# Fitting a helical minibinder to a mixed nonpolar and charged surface

A site that sets leucine, valine and phenylalanine among lysines, a glutamate and exposed backbone poses two problems at once. A binder must cover the nonpolar groups, yet any polar group that it takes out of water needs a new partner. Here such a site lay across the strands and loops of 2-C-methyl-D-erythritol 2,4-cyclodiphosphate synthase from Spiroplasma, and an 88-residue minibinder met it with helices 1 and 3.

Target sequence: MFRIGFSKDRHILTLGKGLTLGAVNVPSVFKAKAYSDGDVLLHAICESLYGAMGMDDLGTYFNKNTKPKGFSSTEIVEDVLKNLKEKEYKIENIDTLIVLDKPNLKEYKSTIKESVCNLFNLKLEQVSIKATTSEYTNENILDVFSNVLISKGE

Starting binder: NIFNEALDEIKALIVEGLYKKVIREIKKVKKALEESKGEGKNDPILLRRYKNFRWLLKEILKEDPENADKIMESIRLVEEIIEVIASN

Computed backbone of the complex, before any changes:
């Protein structure tokens, strides 16, 4: 049996000392404005996985009442993996698109992909990290789209 | 162009907290734009980038009261640049 999940997540960017994407620090004059560590990529992936399992929005489980400001988005990953295991699902693939004008992610995409694979216990061919720009229409915004496929049983 | 490159450099100076240099560089951009014979004027992408930069400065002003006077001066100068870019 197969199930799909989809999510889009957005963070506003302000000036700062870097971005966190897939638990990788990317040097930048920007930082993400967030209650968590601002890892929009992990947020979008985890939200799409909750969706594939028929669960609620990420904010239902991770908010001011359940986590301190600045908490690591890898805590969300741990919860997602726990739920996948309990429900006997496995991840077939993760397909993502990052919309970001600066910095250019070309040199970071393979490191980000490896980090996501390690976090979710996946092979490199199961994860795609794609990047495009907003053509400077949304220079102060970082968007991530995530589609996932999960399966149950052989 | 030189106005896009200057903007990227100014953002880096802000991250380093070098606000005297920030103001100096914004003044240089304003002067170069005023003296240009069309470069940078009526450029809708450049206009959007400087408006976005003004927004970033306003957000920083909320977070950095110690540099408020310099941030406010930078906003005023950027508003003047925006007017020059939009002029015919």
């Amino acid at each position: 049996m197969f199930r799909i999940g989809f999510s889009k997540d957005r963070h506003i960017l302000t000036l700062g000392k870097g971005l966190t994407l897939g638990a990788v620090n990317v040097p930048s004059v920007f930082k993400a404005k967030a209650y968590s560590d601002g890892d929009v990529l992990l947020h979008a992936i985890c939200e799409s996985l909750y969706g594939a399992m028929g669960m609620d929005d990420l904010g239902t489980y991770f908010n001011k009442n359940t986590k301190p400001k600045g908490f690591s988005s890898t805590e969300i990953v741990e919860d997602v993996l726990k739920n996948l295991k309990e429900k006997e699902y496995k991840i077939e693939n993760i397909d993502t698109l990052i919309v970001l004008d600066k910095p250019n992610l070309k040199e970071y995409k393979s490191t980000i992909k490896e980090s996501v694979c390690n976090l979710f216990n996946l092979k490199l061919e199961q994860v795609s990290i794609k990047a495009t720009t907003s053509e400077y229409t949304n220079e102060n915004i970082l968007d991530v789209f995530s589609n996932v496929l999960i399966s149950k049983g052989e | 162009n030189i106005f896009n490159e200057a903007l990227d450099e100014i953002k880096a100076l802000i991250v380093e907290g070098l606000y005297k240099k920030v103001i100096r560089e914004i003044k240089k951009v304003k002067k170069a734009l005023e003296e240009s014979k069309g470069e940078g004027k009526n450029d809708p992408i450049l206009l959007r980038r400087y408006k976005n930069f003004r927004w970033l400065l306003k957000e920083i002003l909320k977070e950095d009261p110690e540099n408020a006077d310099k941030i406010m001066e930078s906003i005023r100068l950027v508003e003047e640049i925006i007017e020059v870019i939009a002029s015919n």

All structures and outcomes below were computed rather than measured, and real binding may differ. Each mutant was made from, and compared with, the best design so far, called the template.

## The loop contacts of helices 1 and 3

The first mutant was A12M/V15H. Binder Ala12 had grazed target Val29, while Val15 had rested against target Gly16, Lys17 and Val29. Compared with the template, the pair was predicted to reduce affinity. Both new side chains reached Val29, and His15 hydrogen-bonded to the Gly16 backbone, but binder Lys11 and Leu56 lost contact with target Leu15. The larger residues may have disturbed the surrounding packing.

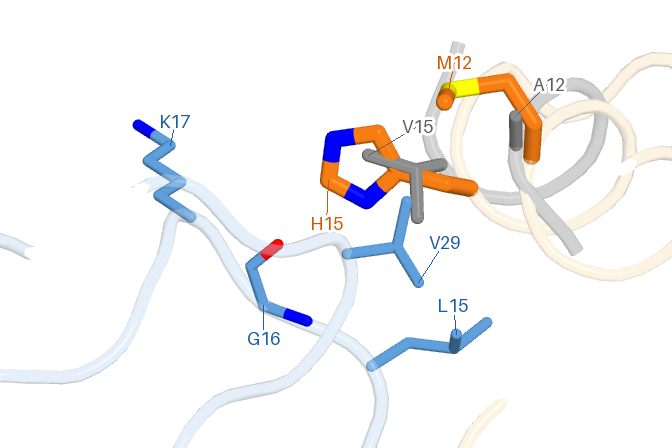
V15H and A12M beside target Leu15, Gly16, Lys17 and Val29, with old side chains gray, new ones orange and target residues blue. Only one of the repeated predictions is pictured each time, with dashes for its possible hydrogen bonds; only those that persist from model to model count as bonds in the text.

D8T/R49K altered binder Asp8, which had formed a salt bridge with target Lys102, and Arg49, which had paired with target Glu139 and lain against Tyr136, near the like charge of Lys102. Scoring suggested poorer binding. Thr8 found no steady partner, and Lys49 only brushed Glu139. Losing the salt bridges was a likely cause, although the two mutations could not be separated.

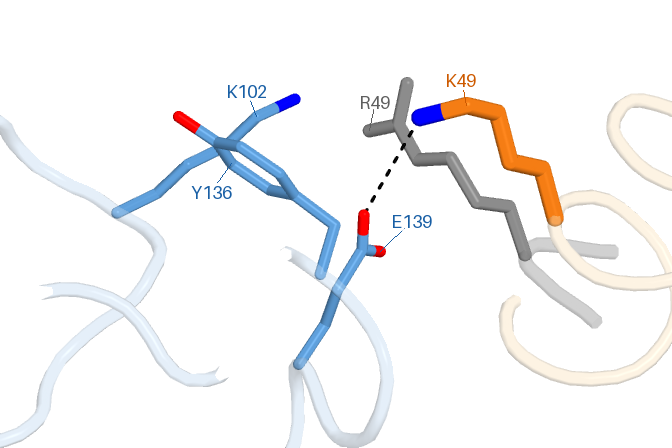
R49K with target Lys102, Tyr136 and Glu139.

V15R/R48Q replaced the binder valine beside target Gly16, Lys17 and Val29, and the arginine against target Thr137. The modelled complex was likely looser than the template's. Gln48 still met Thr137, and Arg15 kept Val29 and hydrogen-bonded to the backbone of target Ser28, but binder Lys11 again left target Leu15. A new hydrogen bond apparently did not repay the lost packing.

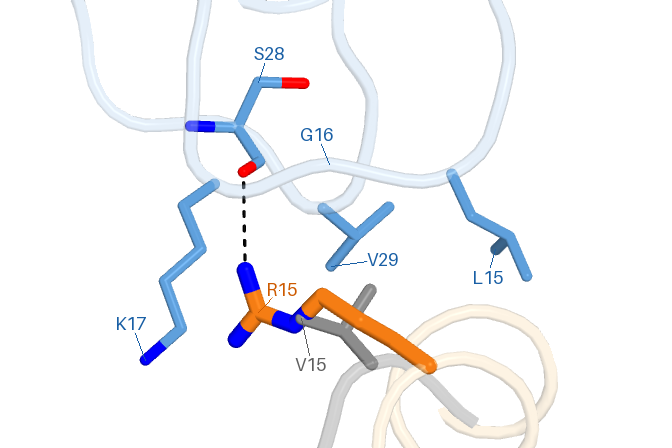
V15R with target Leu15, Gly16, Lys17, Ser28 and Val29.

## The nonpolar patch and its neighbors

L56Q changed a binder leucine that had nestled among target Thr14, Leu15, Phe30 and Asn140. It was predicted to lower affinity, so the starting design remained the template. Gln56 hydrogen-bonded to target Asn140 and the Leu13 backbone but gave up Thr14, Leu15 and Phe30. Burying hydrocarbon here was probably worth more than bonds that an amide could also make with water.

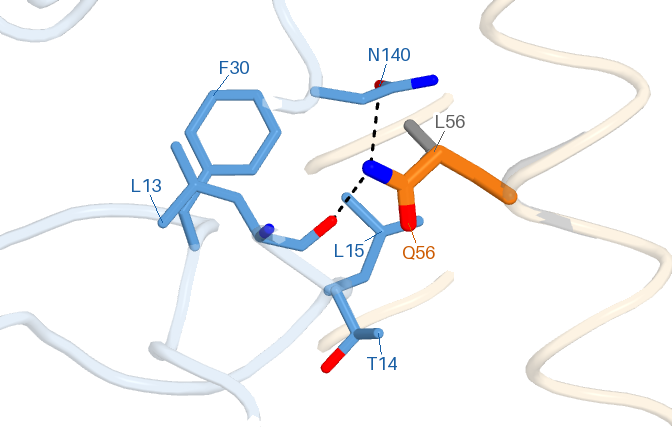
L56Q with target Leu13, Thr14, Leu15, Phe30 and Asn140.

In N4H/A12V, binder Asn4 had lacked a steady contact and Ala12 had scarcely reached target Val29. Scoring suggested better binding, and this mutant became the template. Val12 now sat against Val29, while His4 remained free of the target. Binder Trp55 and Glu59 gained target Thr14, though Trp55 released Asn140. A modest increase in nonpolar bulk plausibly filled a gap, but neither mutation was tested alone.

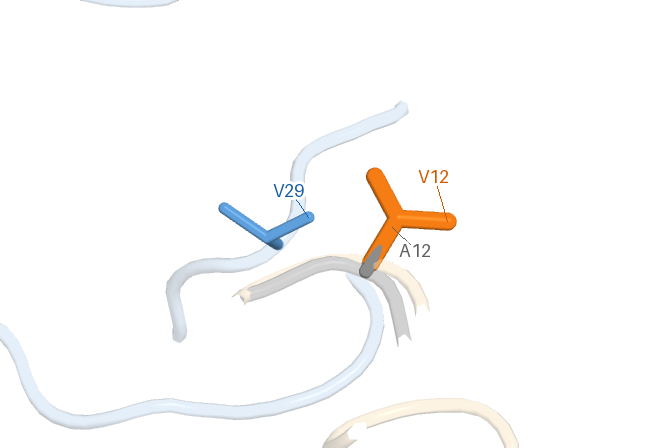
A12V with target Val29.

## The charged rim

K11E/E59Q changed binder Lys11, which had lain along target Leu15 and Val29 and paired with Glu139, and binder Glu59, which had touched target Thr14 and paired with Lys33. The predicted complex was likely looser than the template's. The binder shifted: Glu11 bridged to target Lys102, Asp8 lost that partner, Val12 left Val29, and Gln59 only skimmed Leu15. The charge reversal may have drawn helix 1 out of register, although losing the Lys33 bridge could also have mattered.

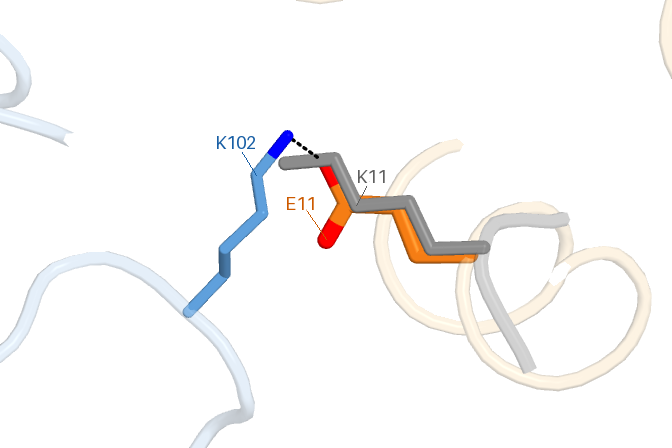
K11E with target Lys102, the old binder laid onto the new pose.

R54Q removed a charge from a helix 3 position that had no lasting contact with the target. It was predicted to preserve affinity, and the template was kept. Gln54 made no steady contact either, which presumably explained the indifference.

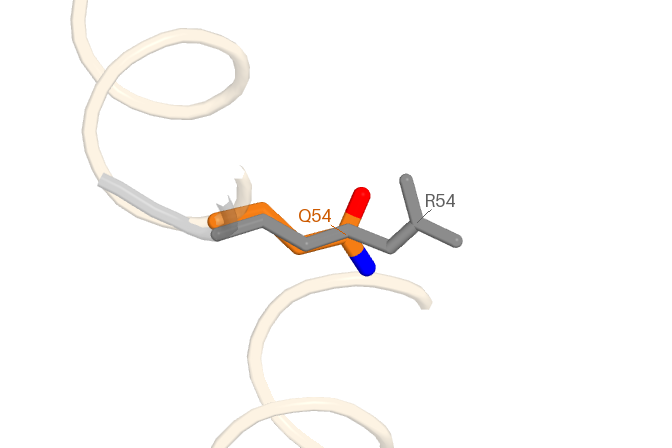
R54Q, with no target residue close enough to be drawn.

R49E/E63D altered binder Arg49, which had leaned on target Tyr136 and paired with Glu139, and binder Glu63, which in this template paired with target Lys31. Scoring pointed to poorer binding. Glu49 now faced the like charge of Glu139, binder Lys11 lost its own bridge to that residue, and the shorter Asp63 had no steady partner. Repulsion and lost ion pairs probably both contributed.

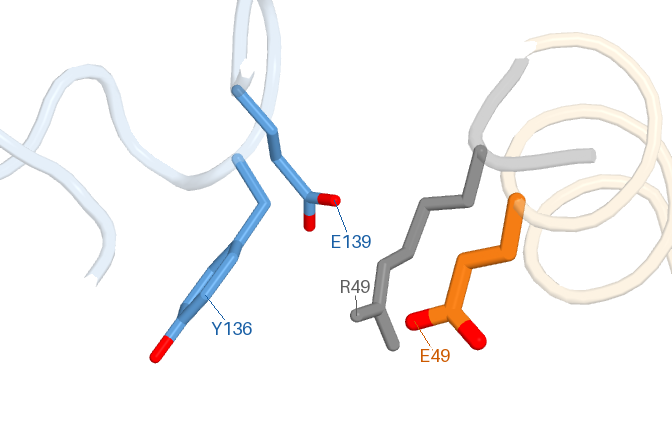
R49E with target Tyr136 and Glu139.

## Around target Leu15 and Thr137

I14Q/V15W replaced binder Ile14, which had covered target Leu15, and Val15, which had fitted against target Gly16, Lys17 and Val29. The complex was predicted to be far looser than the template's. The binder could not be placed reliably, so its new contacts were unknown. Either a polar amide beside Leu15 or a bulky indole in a valine's space could have spoiled the fit.

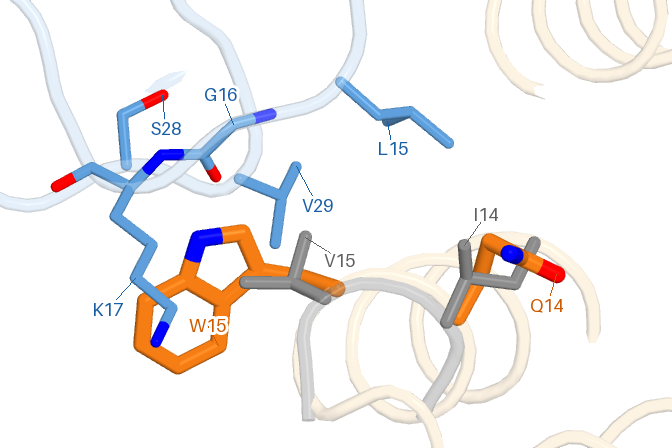
V15W and I14Q laid onto the earlier design's pose, with target Leu15, Gly16, Lys17, Ser28 and Val29.

R48Q, now alone, shortened the binder side chain that had rested on target Thr137. It was predicted to leave affinity about the same and was not kept. Gln48 made only glancing contact with target Tyr136 and Thr137, so the arginine's packing seemed dispensable. This implicated V15R in the earlier V15R/R48Q result, albeit on a different template.

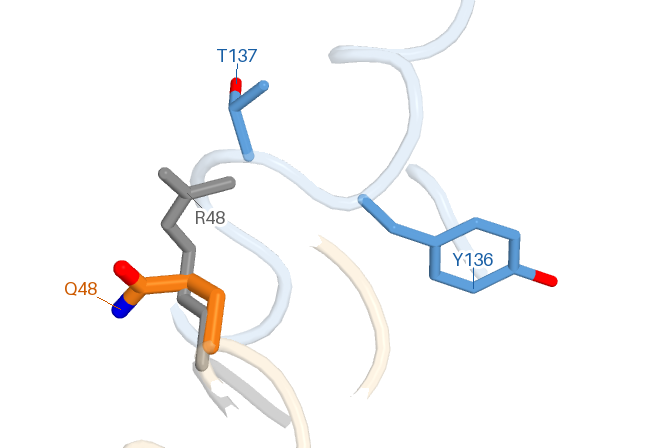
R48Q with target Tyr136 and Thr137.

I60H exchanged a binder isoleucine that had touched target Leu15. Scoring suggested better binding, and the mutation joined N4H/A12V in the template. His60 still lay against Leu15, and binder Trp55 regained target Asn140. A flat, partly polar ring may have suited this position, but the contacts did not clearly explain the gain.

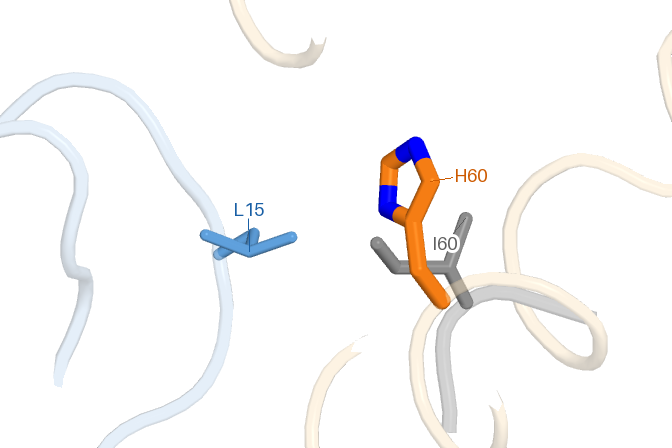
I60H with target Leu15.

## The Thr137 loop and the binder's periphery

R48Q/K70E combined the change facing target Thr137 with a charge reversal at binder Lys70, a helix 4 residue without a steady target contact. The modelled complex was likely no different in strength, and the template stood. Gln48 only grazed Thr137, and Glu70 found no partner. Binder Trp55 lost target Asn140 at no evident cost, suggesting that this contact counted for little.

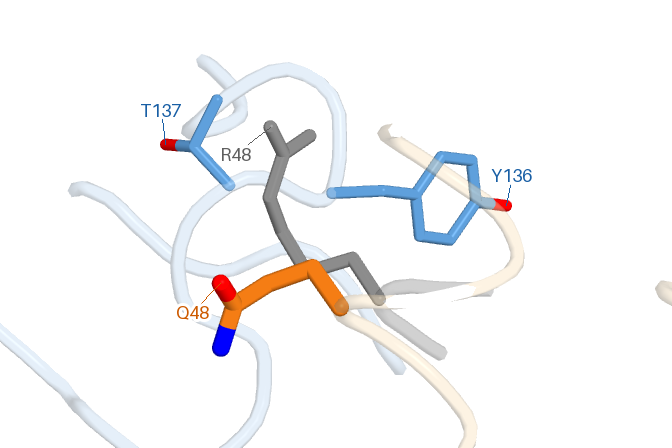
R48Q, from R48Q/K70E, with target Tyr136 and Thr137.

R48Q/M72E again altered the residue on target Thr137, together with binder Met72, which had not engaged the target. The pair was predicted to preserve affinity and was not carried forward. Gln48 brushed target Tyr136 and Thr137, while Glu72 made no steady contact. Binder Asn52 settled against target Asn140 as Trp55 left it, apparently a minor rearrangement.

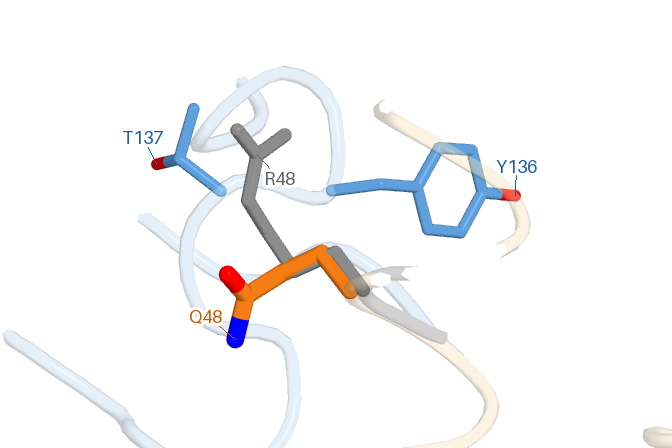
R48Q, from R48Q/M72E, with target Tyr136 and Thr137.

N1G removed the side chain of the binder's first residue, which had no stable partner on the target. Scoring suggested unchanged binding, and the template was retained. Gly1 was likewise unengaged, probably lying too far away to matter.

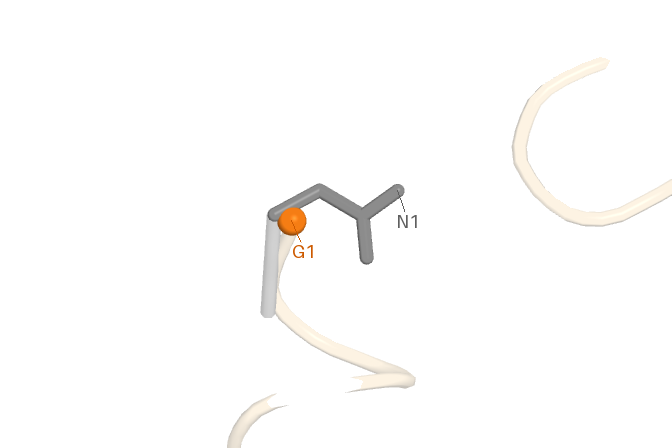
N1G, with no target residue near enough to be drawn.

M72E alone placed a charge on binder helix 4, where methionine had made no steady target contact. The computed complex was likely no tighter or looser, so the template stayed. Glu72 also remained outside the interface, consistent with the result for R48Q/M72E.

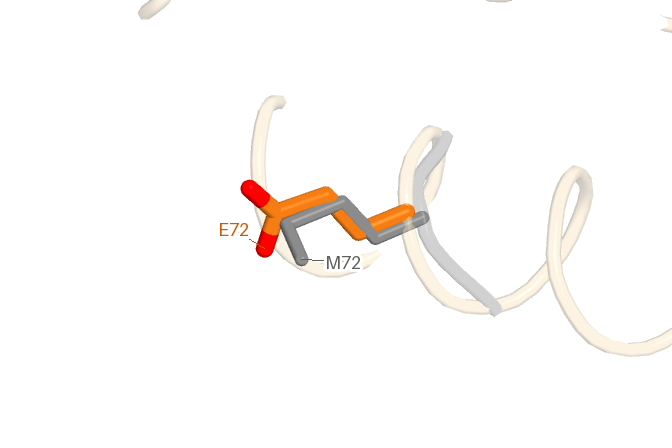
M72E, with no target residue within drawing range.

## The interface as a whole

The best design carried N4H/A12V/I60H. It was predicted to bind far better than the starting design, and its interface was modelled with confidence.

Final binder: NIFHEALDEIKVLIVEGLYKKVIREIKKVKKALEESKGEGKNDPILLRRYKNFRWLLKEHLKEDPENADKIMESIRLVEEIIEVIASN

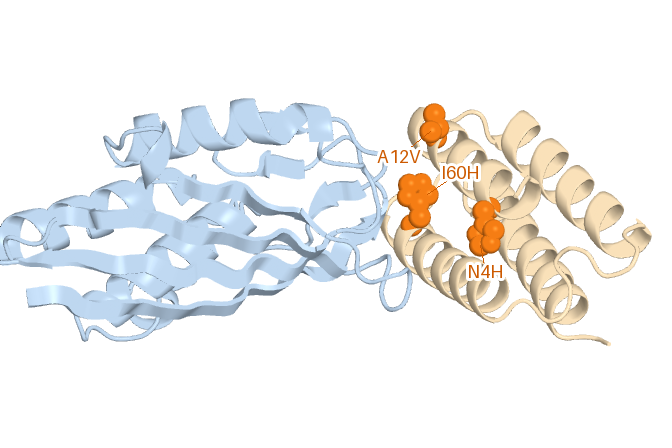
The whole final complex, with the target pale blue, the binder pale orange and the side chains that differ from the start as orange spheres.

The predictions favored a binder that covered target Leu15, Val29 and Phe30 with aliphatic side chains: Val12, Ile14 and Val15 on helix 1, and Leu56 on helix 3. Histidine was preferred to isoleucine at binder position 60. Binder Trp55, against target Ile12 and Thr14, and Asn52, in a backbone hydrogen bond with target Asn140, added to the interface but were never varied.

Around this patch, the predictions favored complementary charges: binder Asp8 for target Lys102, Lys11 and Arg49 for target Glu139, Glu59 for target Lys33, and Glu63 for target Lys31. The evidence for these pairs came from double mutants. Binder positions 1, 48, 54, 70 and 72 tolerated the mutations tried. The predictions disfavored mutants with a larger residue at position 15, a polar amide at 56, or an acid at 11 or 49, and new hydrogen bonds did not rescue designs that had lost packing around target Leu15.